User: The target is uncharacterized protein MJ0859 from Methanocaldococcus jannaschii.

Target sequence: MNIMRIPRLYVENAEKHEGRKVVIENGGKVIKFLDKDEEYEGDGKVLYQVIYDDFDNYVLMGTVTKDMIIEYEVGGVRQITYIKKGTKLLEIPAEGYKVYPIVDFGCRILGGHRIAALQSRKGDIRFVNTPVNGIVLFLKEVPAKRENYVFYILPEEEIKFEEE

Starting minibinder: SPNRFVPKAEARRILRENKDELRALHEEGVSREEMKAAVRQMFEDKGVNLTEDQLDVGVDLIDAAFDNGDDDELFNQ

The two are predicted to dock like this:
């Protein structure tokens, strides 16, 4: 059963890209997806696929540095999220002897809900909660002596509404 | 990728360590390119290579913080 796929990330003005493209209109509504060799002649803005795992290259101090589209697919259900340059993300750290993410990328979360369990060396459990409603855009494992993750959250008030 | 990951806490620390120089440059009214070059060097001194778009956002954040007199969120949070 194929439940999850690597998301596709598209950004404006990519210096290096995977070759696939997406065309958006004002406000981030997707007009069409293009293969590497397809040309687009029109007024829409073209975003270029980049490596999803490089997501944090497009963020500084929680601020998104390029217009982007993220295409999530979980259990055959497709979700397209638009994030405008300048959008403020919430970065939530989770660090411990063992870290167990409870939520994954593409998930919608509600303020006060648990997003990770932290386990001490003695086996004690505590939780990391999200302070906001939103979408988990990316989960980064940080190189460290202990397990260390950063959740990148798109707060609900920053979500631009796309139909479809 | 050889680019070093820059979590918010590390970026804040770098900016905080250089706050007085950043303020001085801002008050002097240096060009945007001069400010970008300074910020790039501050991060490079810590082994971090910012992209041009990260530099643009970084300078915008710094200028906004000092222009508004509300620099606490950028440097101390």

Expert: None of these binders has been made or tested; all structures and outcomes are computed predictions.

User: In which direction does the binder change L61Y shift predicted affinity?

Expert: Sharply downward. Binder L61, in helix 3, rests against target M61, and with tyrosine there the binder has no reliable placement on the target. The larger, more polar ring probably does not fit. The starting design remains the baseline, the best so far, on which each variant is built.

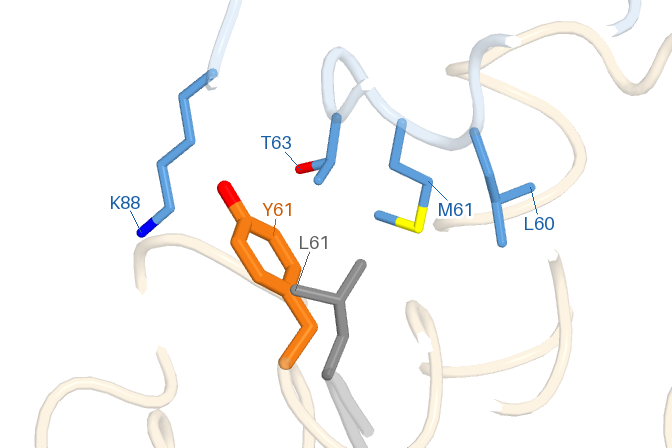
L61Y with target L60, M61, T63 and K88, showing the old side chain in gray, the new in orange and target residues in blue. The close-ups each come from a single predicted structure, whose polar contacts are dashed; the discussion ignores those that don't recur across predictions.

User: Gain, loss or no change from V6I, K8Y and L50Y together?

Expert: A large predicted loss, so the baseline stays. Binder loop residues V6 and L50 only graze target L60, while K8 in helix 1 lies against target M61 and forms a backbone hydrogen bond with target E91. The variant has no convincing bound arrangement. Added bulk may be responsible, but no single change can be blamed.

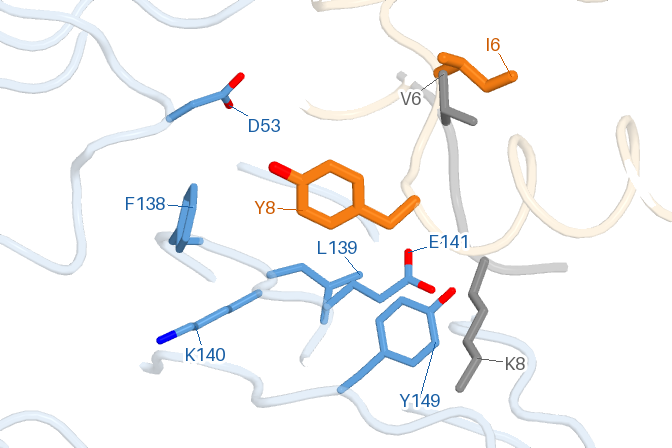
K8Y and V6I, with the old binder overlaid on the new pose, beside target F138, L139, K140 and E141.

User: Suppose K8E, E21R and M42A are introduced. Is binding predicted to drop?

Expert: No, it's predicted to rise, and all three enter the baseline. Binder E8 keeps the lysine's contacts and adds a salt bridge to target K88, despite sitting near the negative target E91. Binder L61 loses touch with target M61. Binder positions 21 and 42, in helices 1 and 2, make no lasting contact before or after. The new charge pair is a plausible cause, though it isn't isolated.

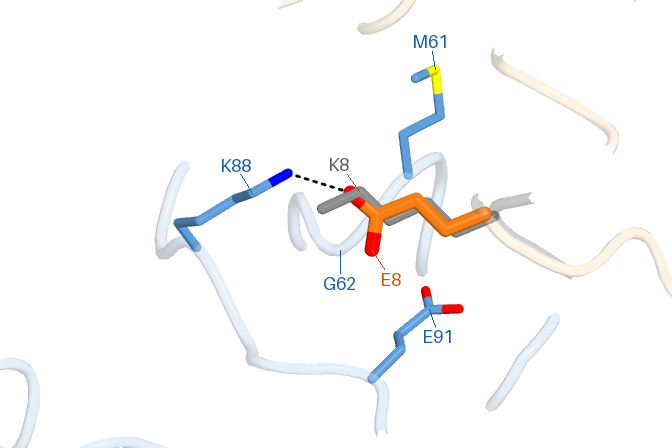
K8E with target M61, G62, K88 and E91.

User: Which way does Q54R move affinity?

Expert: Slightly downward in the prediction, so Q54 stays. From helix 3, this glutamine hydrogen-bonds to the target backbone at D56, N57 and V59 and leans on target L60. Arginine keeps only the V59 bond and lies against target N57 and T65. Binder N3 and D53 gain hydrogen bonds, but the salt bridges to target K66 and K88 disappear. The compact amide seems better matched to this stretch of backbone.

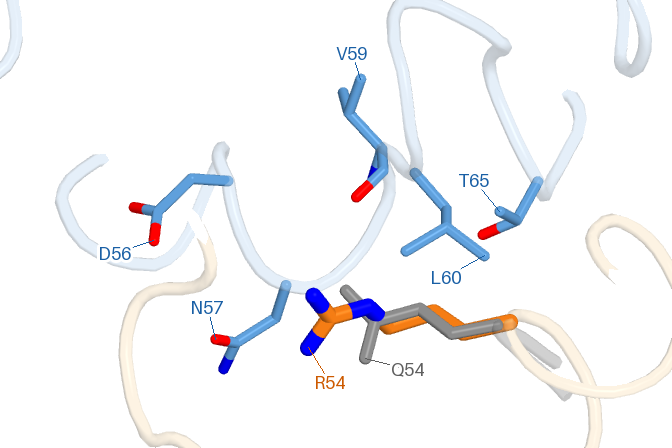
Q54R with target D56, N57, V59, L60 and T65.

User: Is I62V a gain, a loss or no change?

Expert: Essentially no change is predicted, and the baseline keeps I62. Neither side chain at this helix 3 position steadily touches the target. Contacts shift elsewhere, apparently without net effect: binder S1 and L50 reach target N57 and L60 respectively, for example, while binder E8 loses its salt bridge.

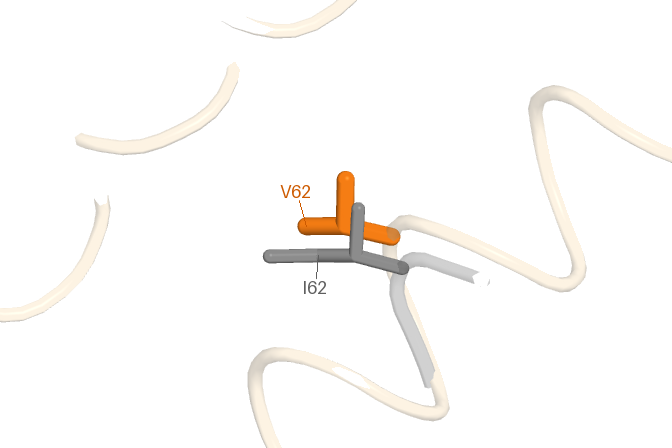
I62V, with no target residue near enough to draw.

User: With P7S, E8V and L74F in place, is binding expected to fall?

Expert: No, it's expected to stay about level, so the baseline holds. Serine loses the faint contact that binder loop residue P7 has with target E91. Binder V8 touches target M61 and E91, giving up the salt bridge and backbone hydrogen bond but also removing a charge repulsion. In helix 4, F74 meets target M61 as leucine does. These effects may offset one another.

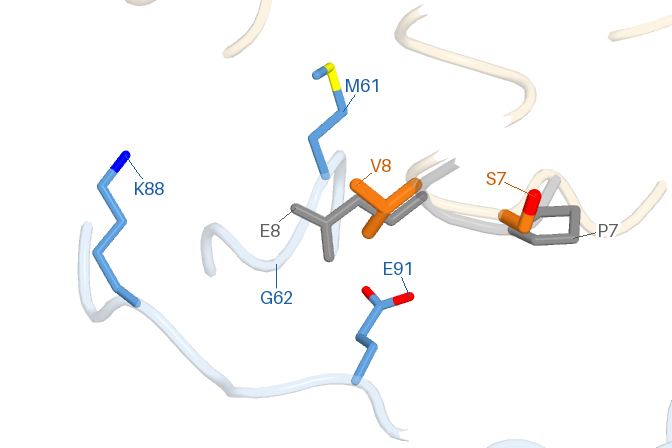
E8V and P7S with target M61, G62, K88 and E91.

User: Predict the direction in which F5Y shifts affinity.

Expert: Downward; modelled affinity drops, and F5 is retained. This binder loop residue nestles against target D56, K140, V142 and V150. Tyrosine touches the same residues, and binder S1 even gains contacts, so the contacts alone don't explain the drop. The added hydroxyl may be costly to bury beside the valines.

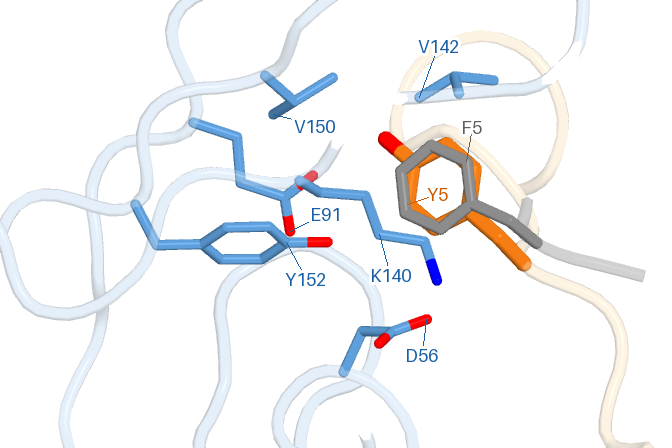
F5Y with target D56, K140, V142, V150 and Y152.

User: Gain, loss or no change from R13E?

Expert: A predicted gain, and E13 joins the baseline. Neither arginine nor glutamate at this helix 1 position makes lasting contact with the target, so the interface offers no explanation. One possibility is that glutamate eases repulsion among the binder's nearby arginines.

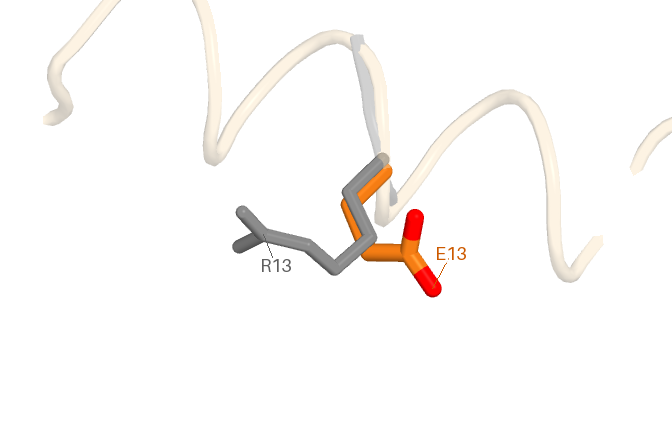
R13E, with no target residue in drawing range.

User: Assume E28Q and R32F are introduced. Does predicted binding drop?

Expert: Yes, slightly, so the pair is set aside. Binder positions 28 in helix 1 and 32 in helix 2 have no persistent target contact in either form. Binder L15 does lose its contact with target M61, which may reflect a small shift of the helices.

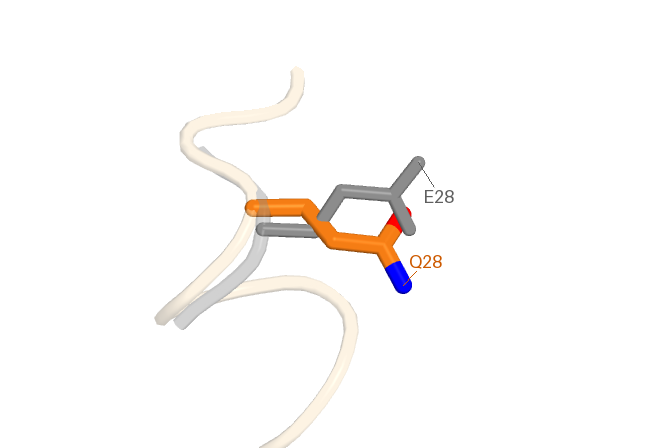
E28Q, with no target residue close enough to show.

User: Where does V57L take affinity?

Expert: Far downward, by prediction, so V57 stays. Both side chains reach from helix 3 to target T63 and T65. With leucine, however, binder L15 and L74 come away from target M61, and binder R12 approaches the similarly charged target K88. Binder P2 gains a backbone hydrogen bond, but the longer side chain probably pries the central packing apart.

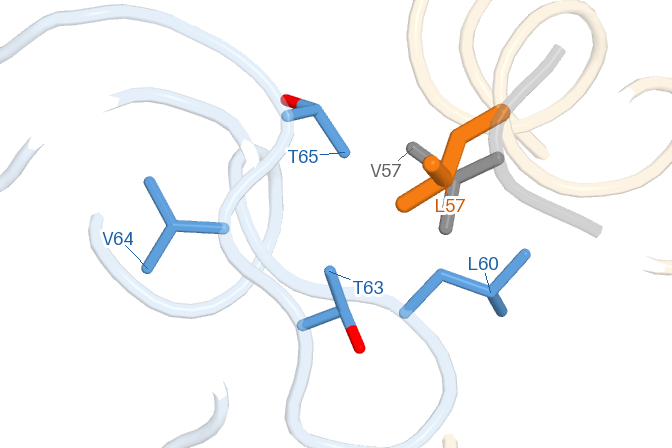
V57L with target L60, T63, V64 and T65.

User: Do P7S and R32F together bring a gain, a loss or no change?

Expert: A slight predicted gain, and both are carried forward. Neither the loop position nor the helix 2 position holds a target contact before or after, though binder L50 now settles against target L60. Each change has appeared with other partners without a gain, so the effect looks indirect and can't be assigned to either.

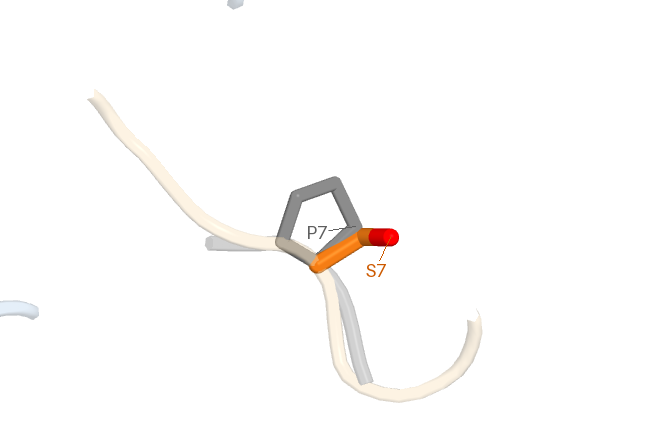
P7S, with no target residue near enough to appear.

User: If E8Q is introduced, is binding predicted to weaken?

Expert: Yes, it's predicted to weaken, and E8 stays. Glutamine still rests on target M61 but cannot form the salt bridge to target K88. Binder L50 also leaves target L60, while binder N3 gains a hydrogen bond to target N57. Since glutamine is nearly glutamate's shape, the charge appears useful, although the earlier variant containing V8 stays level without it.

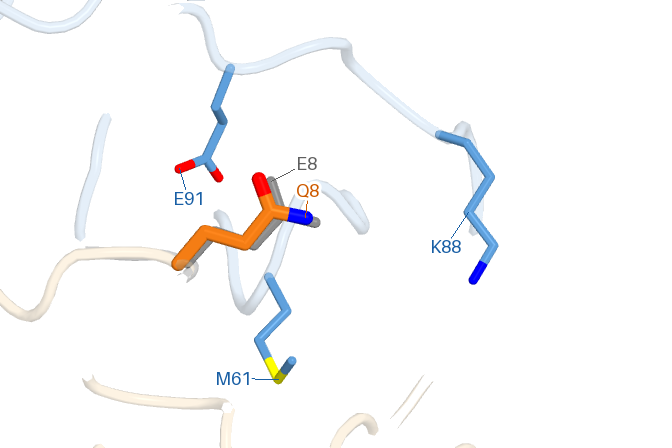
E8Q with target M61, K88 and E91.

User: In which direction does L15W shift affinity?

Expert: Steeply downward in the prediction, leaving the baseline as it is. Tryptophan in helix 1 touches target M61 just as leucine does, but its surroundings rearrange. Binder L61 gains contact with that methionine while L74 loses it, binder D53 stops packing against target K66, and binder R12 nears the positive target K88. The bulky indole probably crowds the cluster around the methionine.

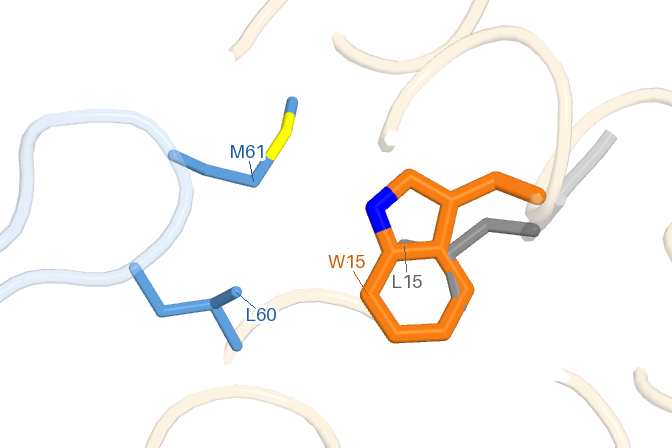
L15W with target L60 and M61.

User: Gain, loss or no change from F5L?

Expert: A large predicted loss, so F5 remains. The phenyl ring spans target D56, K140, V142 and V150, whereas the leucine variant finds no dependable docking position. Taken with F5Y, this suggests that the patch needs a broad, flat side chain without a polar tip.

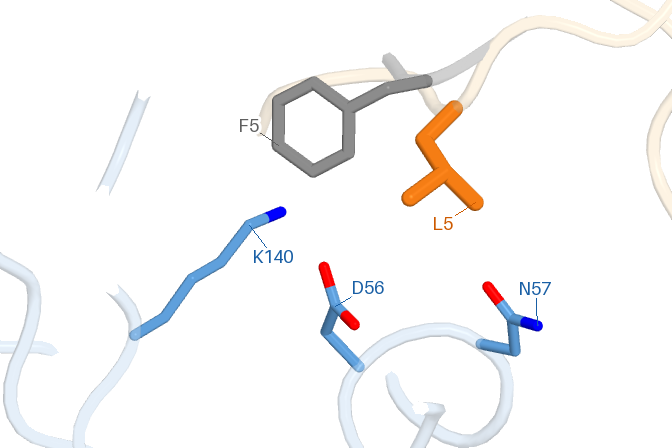
F5L, with the old binder overlaid on the new pose, beside target D56, N57 and K140.

User: Suppose E8N is made. Is binding expected to drop?

Expert: Yes, a drop is expected, and the baseline keeps E8. Asparagine preserves the contact with target M61 but loses both the attraction to target K88 and the repulsion from target E91. As with glutamine, a neutral amide seems a poor trade here.

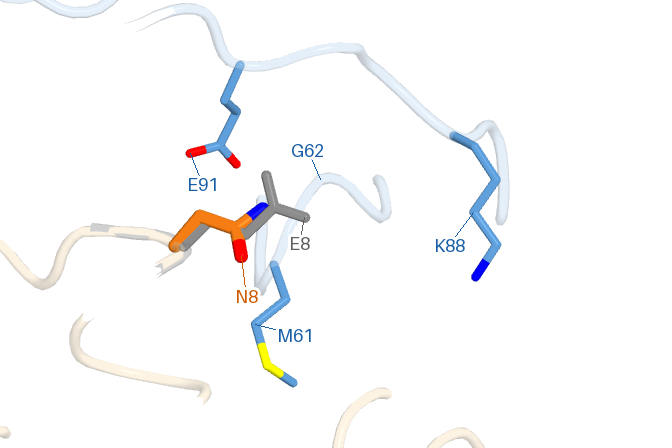
E8N with target M61, G62, K88 and E91.

User: Which way do F5L and L15W together move affinity?

Expert: Predicted affinity falls a long way, and neither is kept. In the baseline, binder F5 covers the patch around target V142 and binder L15 meets target M61; the variant cannot be placed with any certainty. Each change is very unfavorable alone, and extra bulk at one site evidently doesn't make up for less at the other.

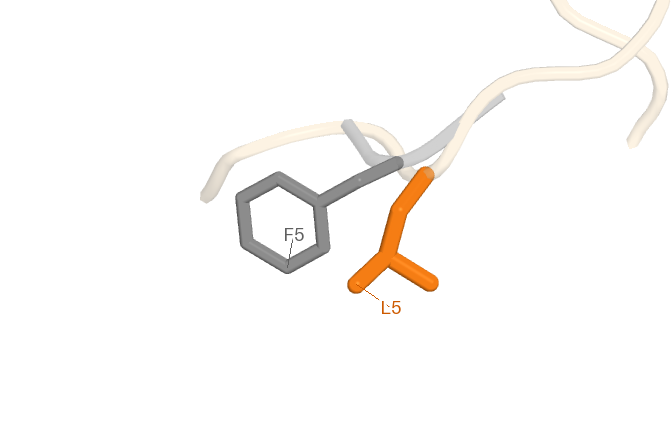
F5L, with the old binder overlaid on the new pose and no target residue close enough to draw.

User: Gain, loss or no change from E8P, E28Q and Q54R?

Expert: A large predicted loss, so the baseline stands. Binder P8 touches target E91 and V150 in place of M61 and K88. Binder R54 again keeps only the hydrogen bond to target V59, and binder position 28 still has no stable contact. Binder R12 gains a salt bridge to target E91, but binder D53 loses its own to target K66. Proline may disturb helix 1 and compound the arginine's small cost, though the effects aren't separated.

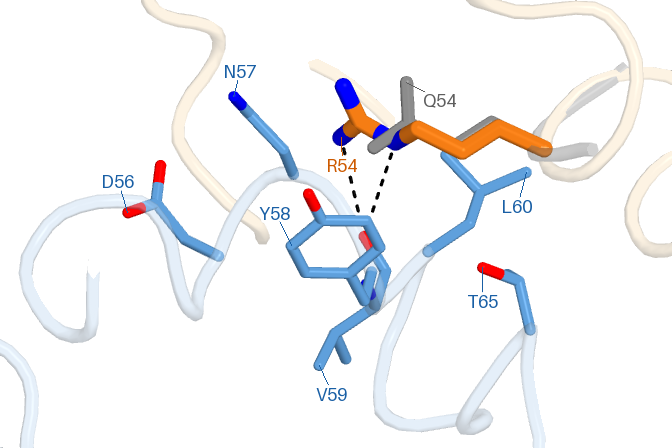
Q54R with target D56, N57, Y58, V59, L60 and T65.

User: Assume D60E is introduced. Is binding predicted to drop?

Expert: No, it's predicted to rise slightly, and E60 enters the baseline. Aspartate at this helix 3 position has no regular target contact, while the longer glutamate just brushes target K85. A weak attraction between opposite charges may account for the difference.

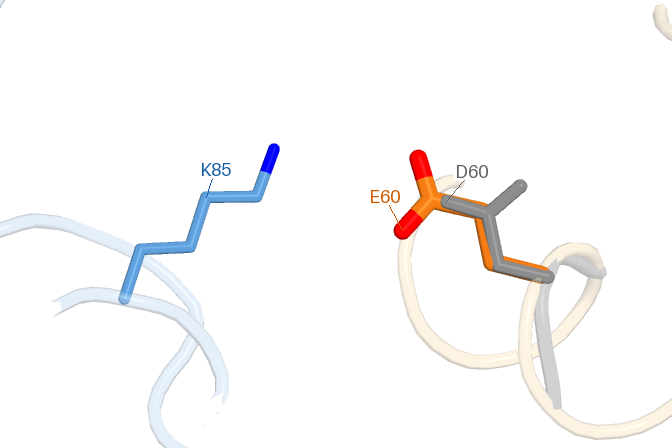
D60E with target K85.

User: Which design is best overall?

Expert: The current baseline, carrying P7S, K8E, R13E, E21R, R32F, M42A and D60E. It is predicted to bind far better than the start, with a confidently modelled interface.

Its sequence: SPNRFVSEAEAREILRENKDRLRALHEEGVSFEEMKAAVRQAFEDKGVNLTEDQLDVGVELIDAAFDNGDDDELFNQ

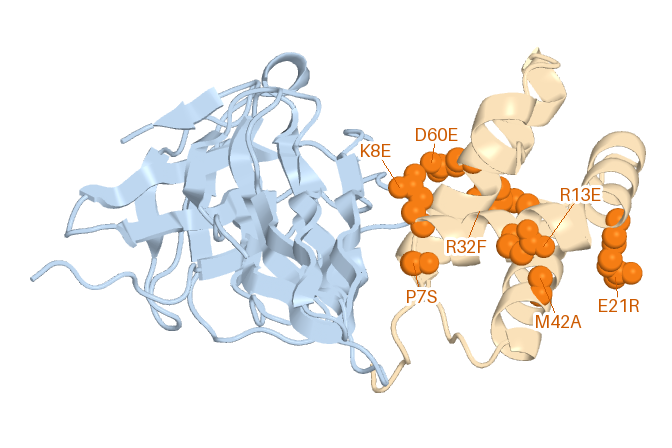
The final complex, with the target in pale blue, the binder in pale orange and side chains that differ from the start as orange spheres.

User: What does this target want from a binder?

Expert: The predictions favor a snug enclosure of target M61 by binder E8, A11, R12, L15 and L74, with binder L50 on target L60. They also favor phenylalanine at binder position 5 against target V142 and V150, glutamine at 54 to bond with the target backbone, and a compact valine at 57 against target T63 and T65.

Acidic binder residues appear to suit the nearby lysines: D53 pairs with target K66, and E60 approaches target K85. Glutamate is preferred to either amide at binder position 8, although its salt bridge to target K88 comes and goes and is not a steady feature of the final model. Glutamate is also favored at binder position 13, outside the interface.

Above all, the predictions argue against added bulk at binder positions 15, 57 and 61, and against replacing the F5 ring with leucine or giving it a hydroxyl.